An exposed leucine, cradled between the second and third helices of the starting minibinder, marks this site on a DNA-binding response regulator of the OmpR family from Luteibacter. The target sequence may cover just one domain of that protein.

Target: MDVNMPRVLVFEDNLLLAGTLEDVLARLGCRVVASAASVDRAMASVRDTPCDFAVVDLDLQGCMAWPVLDSLSSRGIAYIVTTCARPADIPPEYVDSLTVSKPYDMQQLSRAVDAVRLHEHI

Starting binder, 77 residues: SESAEEAIEEFVSLVLERAKERLRRREPDEEELIRAMKRLDRILRRVVERAREERERFSNPAEAHMFFARELMRAAQ

Computed backbone of the complex, before any changes:
Amino acid sequence: MDVNMPRVLVFEDNLLLAGTLEDVLARLGCRVVASAASVDRAMASVRDTPCDFAVVDLDLQGCMAWPVLDSLSSRGIAYIVTTCARPADIPPEYVDSLTVSKPYDMQQLSRAVDAVRLHEHI
Amino acid sequence: SESAEEAIEEFVSLVLERAKERLRRREPDEEELIRAMKRLDRILRRVVERAREERERFSNPAEAHMFFARELMRAAQ
């Protein structure tokens, strides 16, 4: 196991996107240690699985992931938000979050991962 | 090219297998399973069709693989 390999949680309910996201994260030198497709299972993963950062879709099976973001923040875990929402539609307390607008490509995701890893090492 | 076509078929098989495994873990009922499989089939057919239209532009399997990953990511979103 590479000691420099960040552990990542992935919360995405789209079957194809979740798989592709895990593959891209692996290519970027990350280890996806858990994933979930619902808010309830995402909350359990945040509680139970040590990680370095998370990638969180704001819409998990029609439920907004705000509680997941709150849980991550309360534990000091950095995260990347993926979303179709416009910046104006994001509540003020999350507006400074690292956000990647859907649809995104591999370059956008790579830049977000680089940014979150830099932030993690404060 | 022939190597690009082989890469397309191998990639499709891998993607389909992984998607079915993720779907199985959700323990779907019959209706959910049918809907999910129809959606998966529709997306994969579109991505394969686009990849085959572009296959003569790929110089090697790695270019084909990158094209697939990009198209799959876009189509899934």

Every gain, loss and tie described here is a computational estimate rather than a measurement, as is every structure.

At the outset, the binder's first helix runs past target Leu15 and Ala18 and offers arginines to the acidic Glu22 and Asp23. The cradled leucine is target Leu16, and the binder's C-terminal end reaches the target stretch from Pro103 to Met106. Each step alters the parent sequence, meaning the best design so far, and its changes are kept only if the result ranks better.

M73I, in the third helix, ranks worse. Binder Met73 lies against target Thr20, Tyr104, Asp105 and Met106, whereas the isoleucine variant cannot be placed reliably. A flexible, unbranched side chain probably follows this surface more easily.

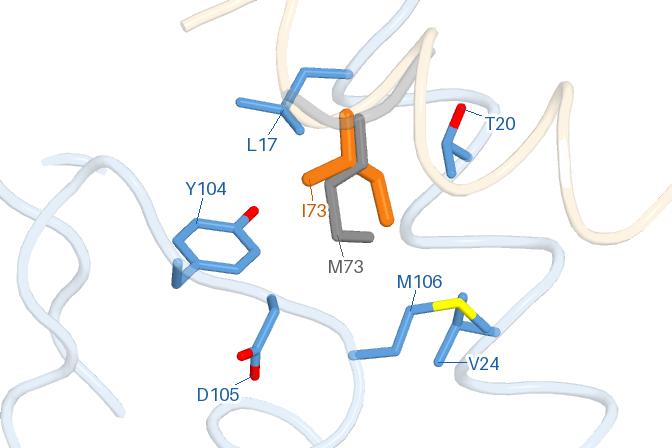
M73I is shown near target Thr20, Tyr104 and Met106, with the old side chain gray, the new one orange and target residues blue. The close-ups each come from a single predicted structure, whose polar contacts are dashed; the text goes by what most predictions agree on, which may be fewer bonds.

With L14R and V15I in the first helix, predicted affinity rises. Binder Leu14 has no lasting contact, but Arg14 forms a salt bridge with target Asp23. Binder Ile15 grazes target Gly19 and Thr20 as well as Leu16, which the valine already brushes. Elsewhere, binder Leu44 meets target Leu16, and binder His65 reaches target Asp23 and Arg27. The new charge pair is a plausible contributor, though the two changes cannot be separated. Both enter the parent sequence.

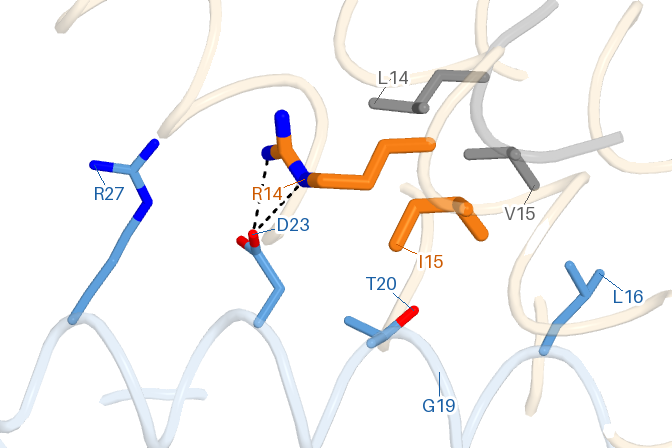
L14R and V15I appear with target Leu16, Gly19, Thr20, Asp23 and Arg27.

The combination of R18W and I43K is inferior by the score. In the parent sequence, binder Arg18 skims target Gly19, Glu22 and Asp23, while binder Ile43 rests on target Leu16. The variant has no dependable binding mode. Removing a positive charge near the acids could be responsible, as could adding one beside the leucine.

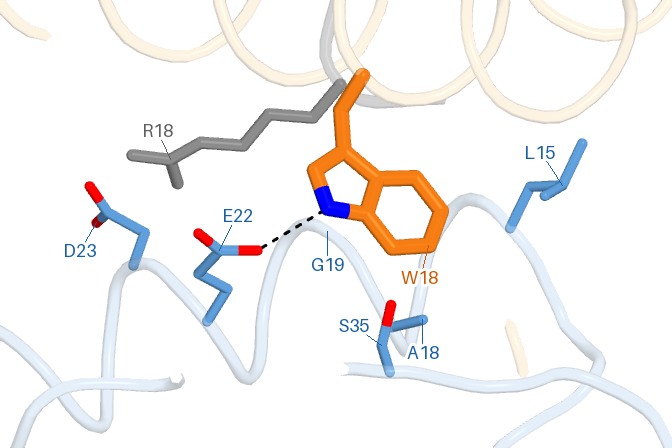
R18W is drawn among target Ala18, Gly19, Glu22 and Asp23.

A76L makes predicted binding much weaker. Binder Ala76, at the end of the third helix, nestles against target Leu16 and Leu17 while its backbone hydrogen-bonds to target Asn14. With leucine the complex becomes uncertain, suggesting that this close approach leaves little spare room.

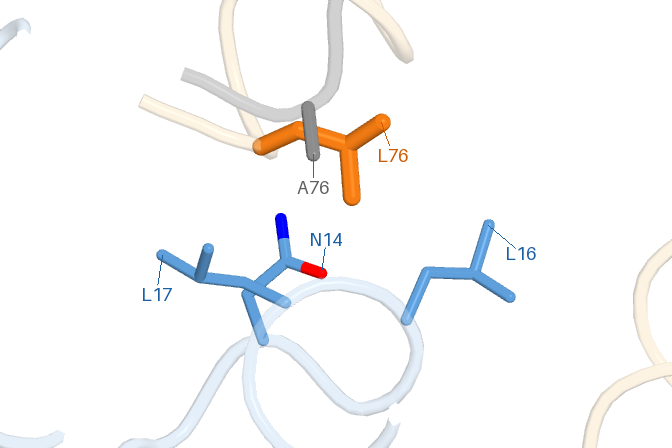
A76L is shown beside target Asn14, Leu16 and Leu17.

R70V leaves the ranking about level. Binder Arg70, on the third helix, leans on target Met106, which valine only just reaches, and binder His65 lets go of target Arg27. These contacts seem to matter little. The parent sequence keeps Arg70.

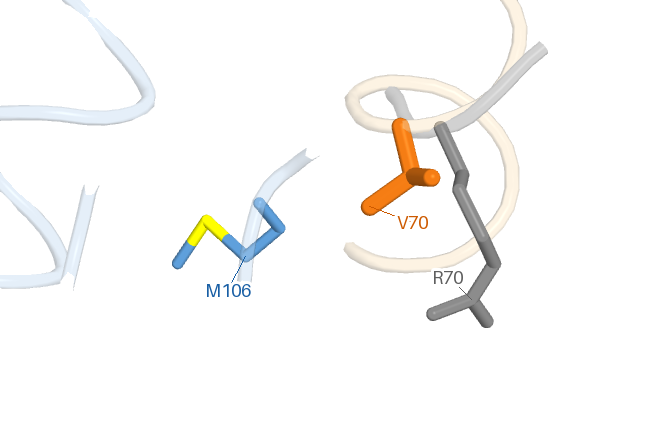
R70V appears next to target Met106.

The R22I variant is predicted to bind more tightly. Binder Arg22, on the first helix, touches target Ala18 and pairs with target Glu22. Isoleucine lies against both and also covers target Leu15. Binder Arg25 takes over the salt bridge, binder Ala19 meets target Leu15, and binder Arg26 moves its hydrogen bond from the backbone of target Asp13 to that of Glu12. Better burial of the nonpolar patch may outweigh the losses, which include the bridge from binder Arg14 to target Asp23. Ile22 is carried forward.

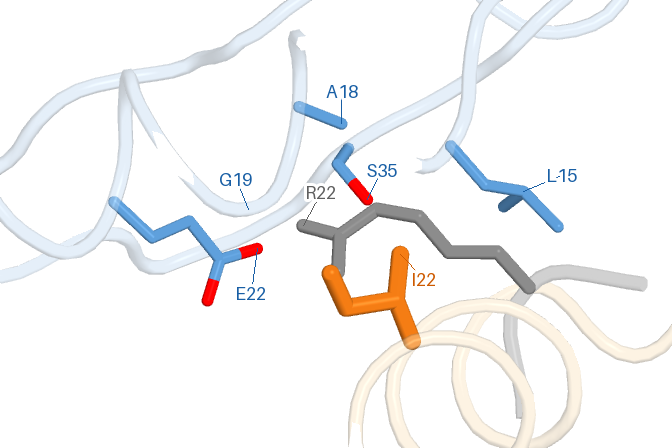
R22I is drawn with target Leu15, Ala18 and Glu22.

When I22F and L40Q are made together, predicted affinity falls steeply. The changes replace binder Ile22, over target Leu15 and Ala18, and binder Leu40, against target Leu16, and no convincing complex emerges. The ring may be too bulky or the glutamine poorly suited to its nonpolar neighbour, but this step cannot tell which.

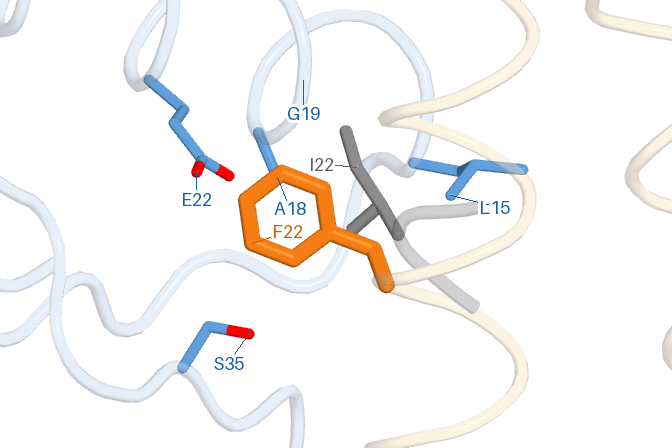
I22F is shown with target Leu15, Ala18 and Glu22.

R18A ranks far worse. In the current parent sequence, binder Arg18 hydrogen-bonds to the backbone of target Gly19 and forms a salt bridge with target Asp23. An alanine side chain can do neither, and the binder's placement becomes doubtful. The arginine probably helps hold the first helix against this acidic edge.

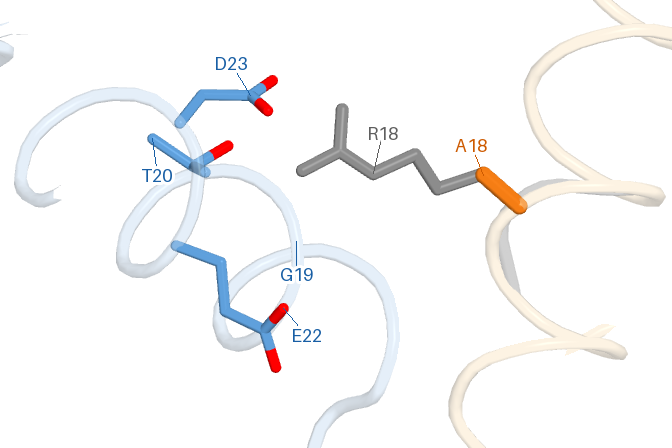
R18A, overlaid on the earlier design's pose, appears with target Gly19, Thr20, Glu22 and Asp23.

Predicted binding is much weaker after L23G. Binder Leu23 presses on target Leu15, which glycine scarcely reaches. Binder Arg26 gains a hydrogen bond to the backbone of target Ala36, but binder Arg26, Glu27 and Glu32 all lose their links to target Arg41. Glycine removes nonpolar surface and may also loosen the end of the first helix.

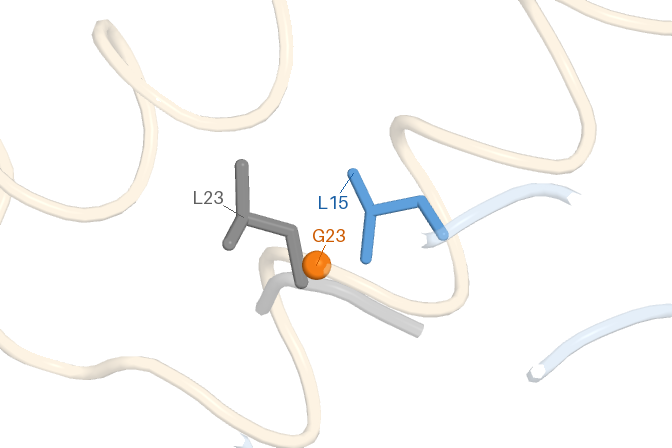
L23G is drawn beside target Leu15.

E32R with R39Q, both in the second helix, ranks worse. Binder Glu32 pairs with target Arg41, while binder Arg39 pairs with target Asp13 and touches Asn14. Neither replacement keeps a stable contact, and the binder shifts, with its Arg14 returning to target Asp23 but also nearing the like-charged Arg27. Lost charge complementarity is a likely cause, although each change's share is unknown.

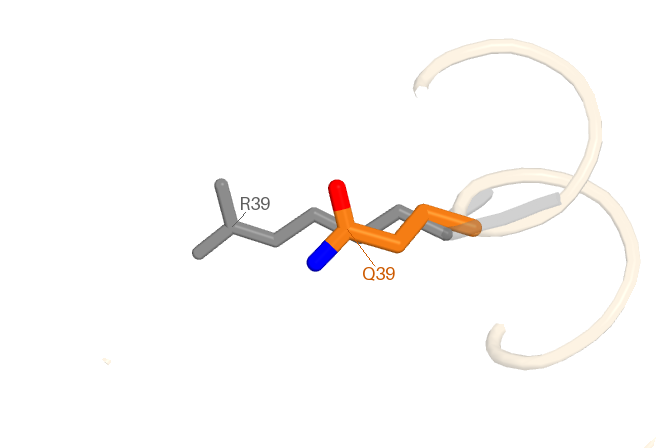
R39Q is shown with the old binder overlaid on the new pose and no target residue near enough to draw.

M73W is inferior by the score. Tryptophan keeps the methionine's contacts with target Leu17, Thr20 and Tyr104, adds Met106, and hydrogen-bonds to the Tyr104 backbone. The contacts do not explain the decline, though a rigid ring may fit less comfortably than pliable methionine.

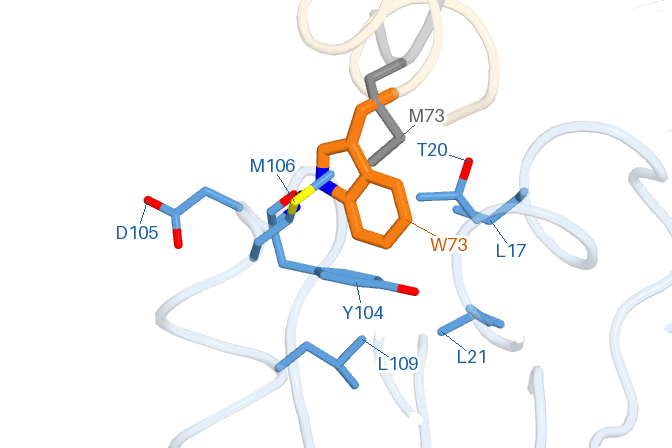
M73W appears among target Leu17, Thr20, Tyr104 and Met106.

A design carrying I22V and R25Q is predicted to bind more weakly. The shorter valine retains target Leu15 but gives up Ala18 and Glu22. Binder Gln25 lacks the arginine's salt bridge to target Glu22 and merely brushes target Arg41. The binder also moves, separating its Arg18 from target Asp23. Either the thinner packing or the missing charge could account for the result.

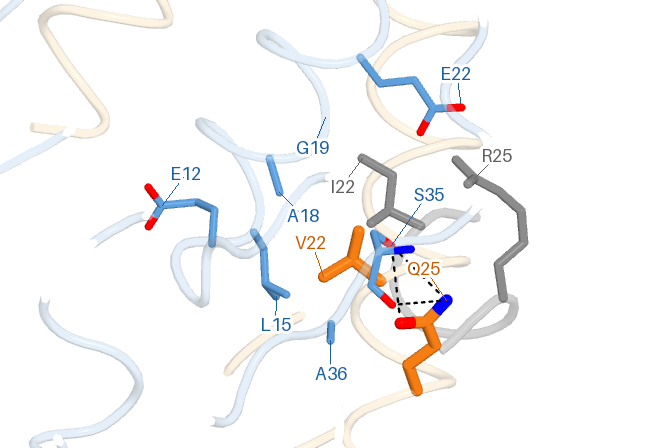
I22V and R25Q are drawn with target Leu15, Ala18, Glu22 and Ser35.

With R26Y, predicted affinity falls sharply. Binder Arg26, at the tip of the first helix, stretches along target Ser35, Ala36 and Ala37. It hydrogen-bonds to target Ser35 and the Glu12 backbone, and its own backbone bonds to target Arg41. The tyrosine variant finds no trustworthy placement, perhaps because a stiff ring cannot copy arginine's reach and spread of hydrogen-bond donors.

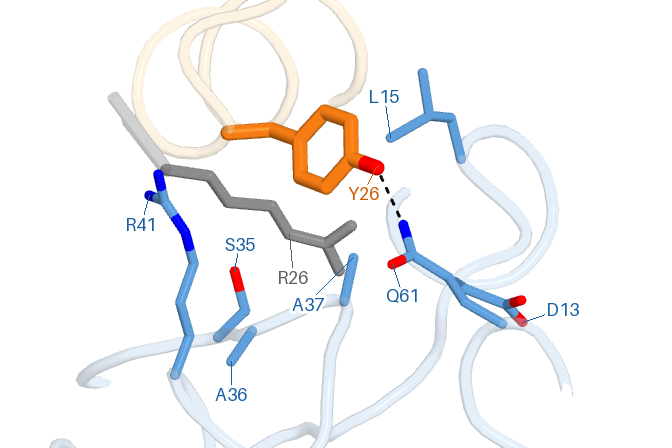
R26Y is shown near target Ser35, Ala36, Ala37 and Arg41.

A76T ranks worse than the parent sequence. Threonine touches target Asn14, Leu16 and Leu17, but the alanine's backbone hydrogen bond to Asn14 disappears. Binder Arg39 also leaves target Asp13 and Asn14, although binder Arg14 regains target Asp23. As with leucine here, extra bulk seems to disturb a close fit.

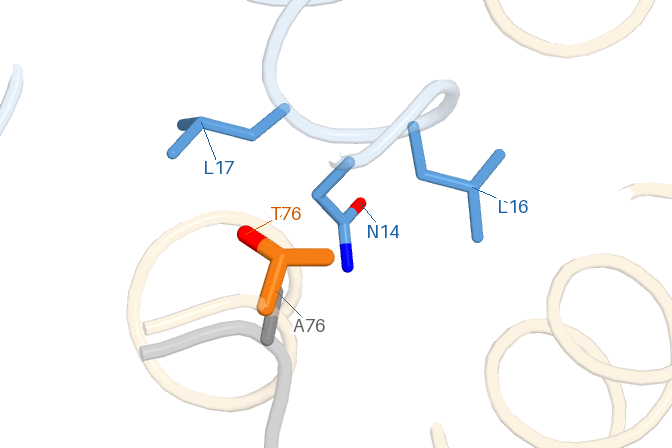
A76T appears with target Asn14, Leu16 and Leu17.

L40T, in the second helix, is superior by the score. Threonine sits against target Leu16 as leucine does, and the only added contact is between binder Met73 and target Asp105. The contacts offer no clear explanation, though a smaller side chain might let the helices settle differently. Thr40 joins the parent sequence.

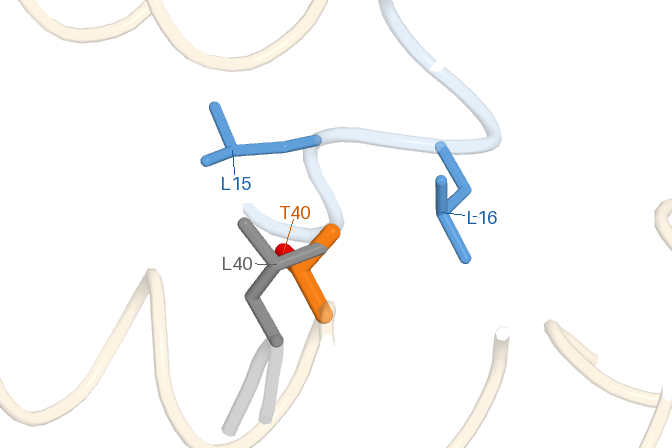
L40T is drawn beside target Leu15 and Leu16.

R26K gives much weaker predicted binding. Lysine touches target Ala37 and hydrogen-bonds to the Asp13 backbone, replacing the arginine's wider network with target Glu12, Ser35, Ala36 and Arg41. Binder Ile22 and Arg25 both lose target Glu22 as well. Since the positive charge is preserved, the shape and hydrogen bonding of the guanidinium group appear to be what counts.

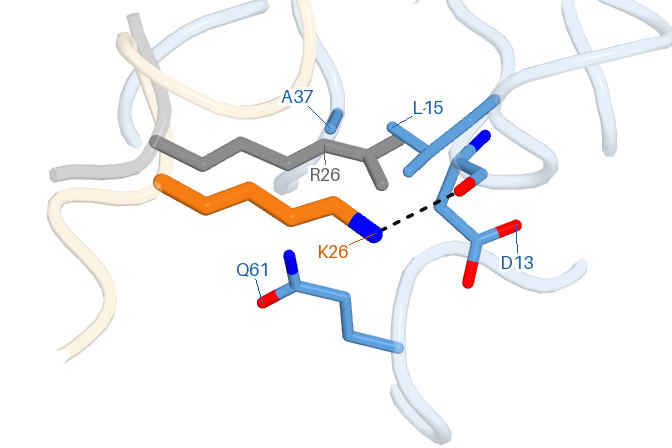
R26K is shown with target Asp13, Leu15, Ala37 and Gln61, the old binder overlaid on the new pose.

The R25N variant ranks far worse. Binder Arg25 forms a salt bridge with target Glu22, whereas the short, neutral asparagine finds no lasting partner. Neighbouring binder Arg26 also comes away from target Ser35 and Ala36, so the bridge may help position this whole end of the helix.

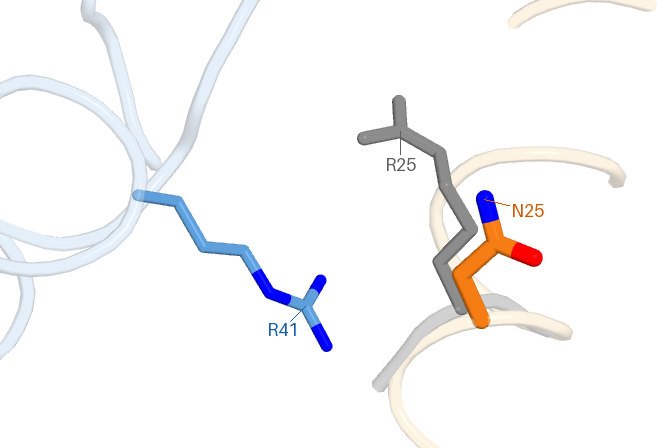
R25N appears with target Arg41, the old binder overlaid on the new pose.

R26V is predicted to bind far more weakly. Valine is too short to follow the arginine's path along target Ser35 to Ala37, and its side chain cannot hydrogen-bond to target Glu12 or Ser35. No reliable complex is predicted, which again suggests a specific need for arginine.

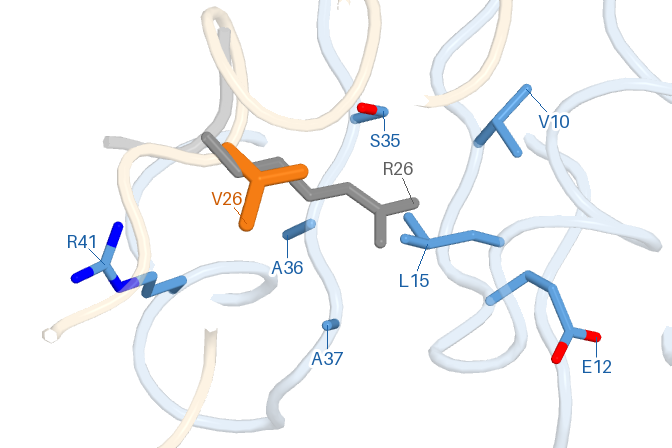
R26V, overlaid on the earlier design's pose, is drawn with target Glu12, Ser35, Ala36, Ala37 and Arg41.

The best design overall carries L14R, V15I, R22I and L40T. It ranks far better than the starting binder, and its interface is predicted with confidence.

Final binder: SESAEEAIEEFVSRILERAKEILRRREPDEEELIRAMKRTDRILRRVVERAREERERFSNPAEAHMFFARELMRAAQ

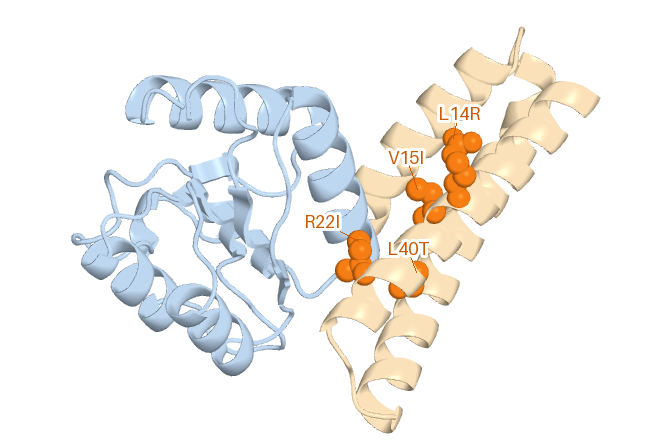
The whole final complex is shown with the target pale blue, the binder pale orange and the side chains that differ from the start as orange spheres.

For this target, the predictions favor a snug, mostly nonpolar cover over Leu15, Leu16 and Leu17. Binder Ala19, Ile22 and Leu23 cover the first, and binder Thr40, Ile43 and Leu72 the second, with threonine preferred to leucine at position 40. Binder Met73, Ala76 and Gln77 cover the third, with Met73 and Gln77 extending to target Tyr104. Of the residues tried, flexible methionine does best at binder position 73 and small alanine at 76.

Around that core, the predictions favor matched charges: binder Arg18 and Arg25 facing target Glu22 and Asp23, and probably binder Arg39 facing target Asp13 and binder Glu32 facing target Arg41. Binder position 26 calls for arginine itself, hydrogen-bonded to target Ser35 and the Glu12 backbone. The binder changes they disfavor are added bulk at 76, a branched or aromatic replacement at 73, glycine at 23, short neutral side chains at 18 or 25, and even a swap as conservative as lysine at 26.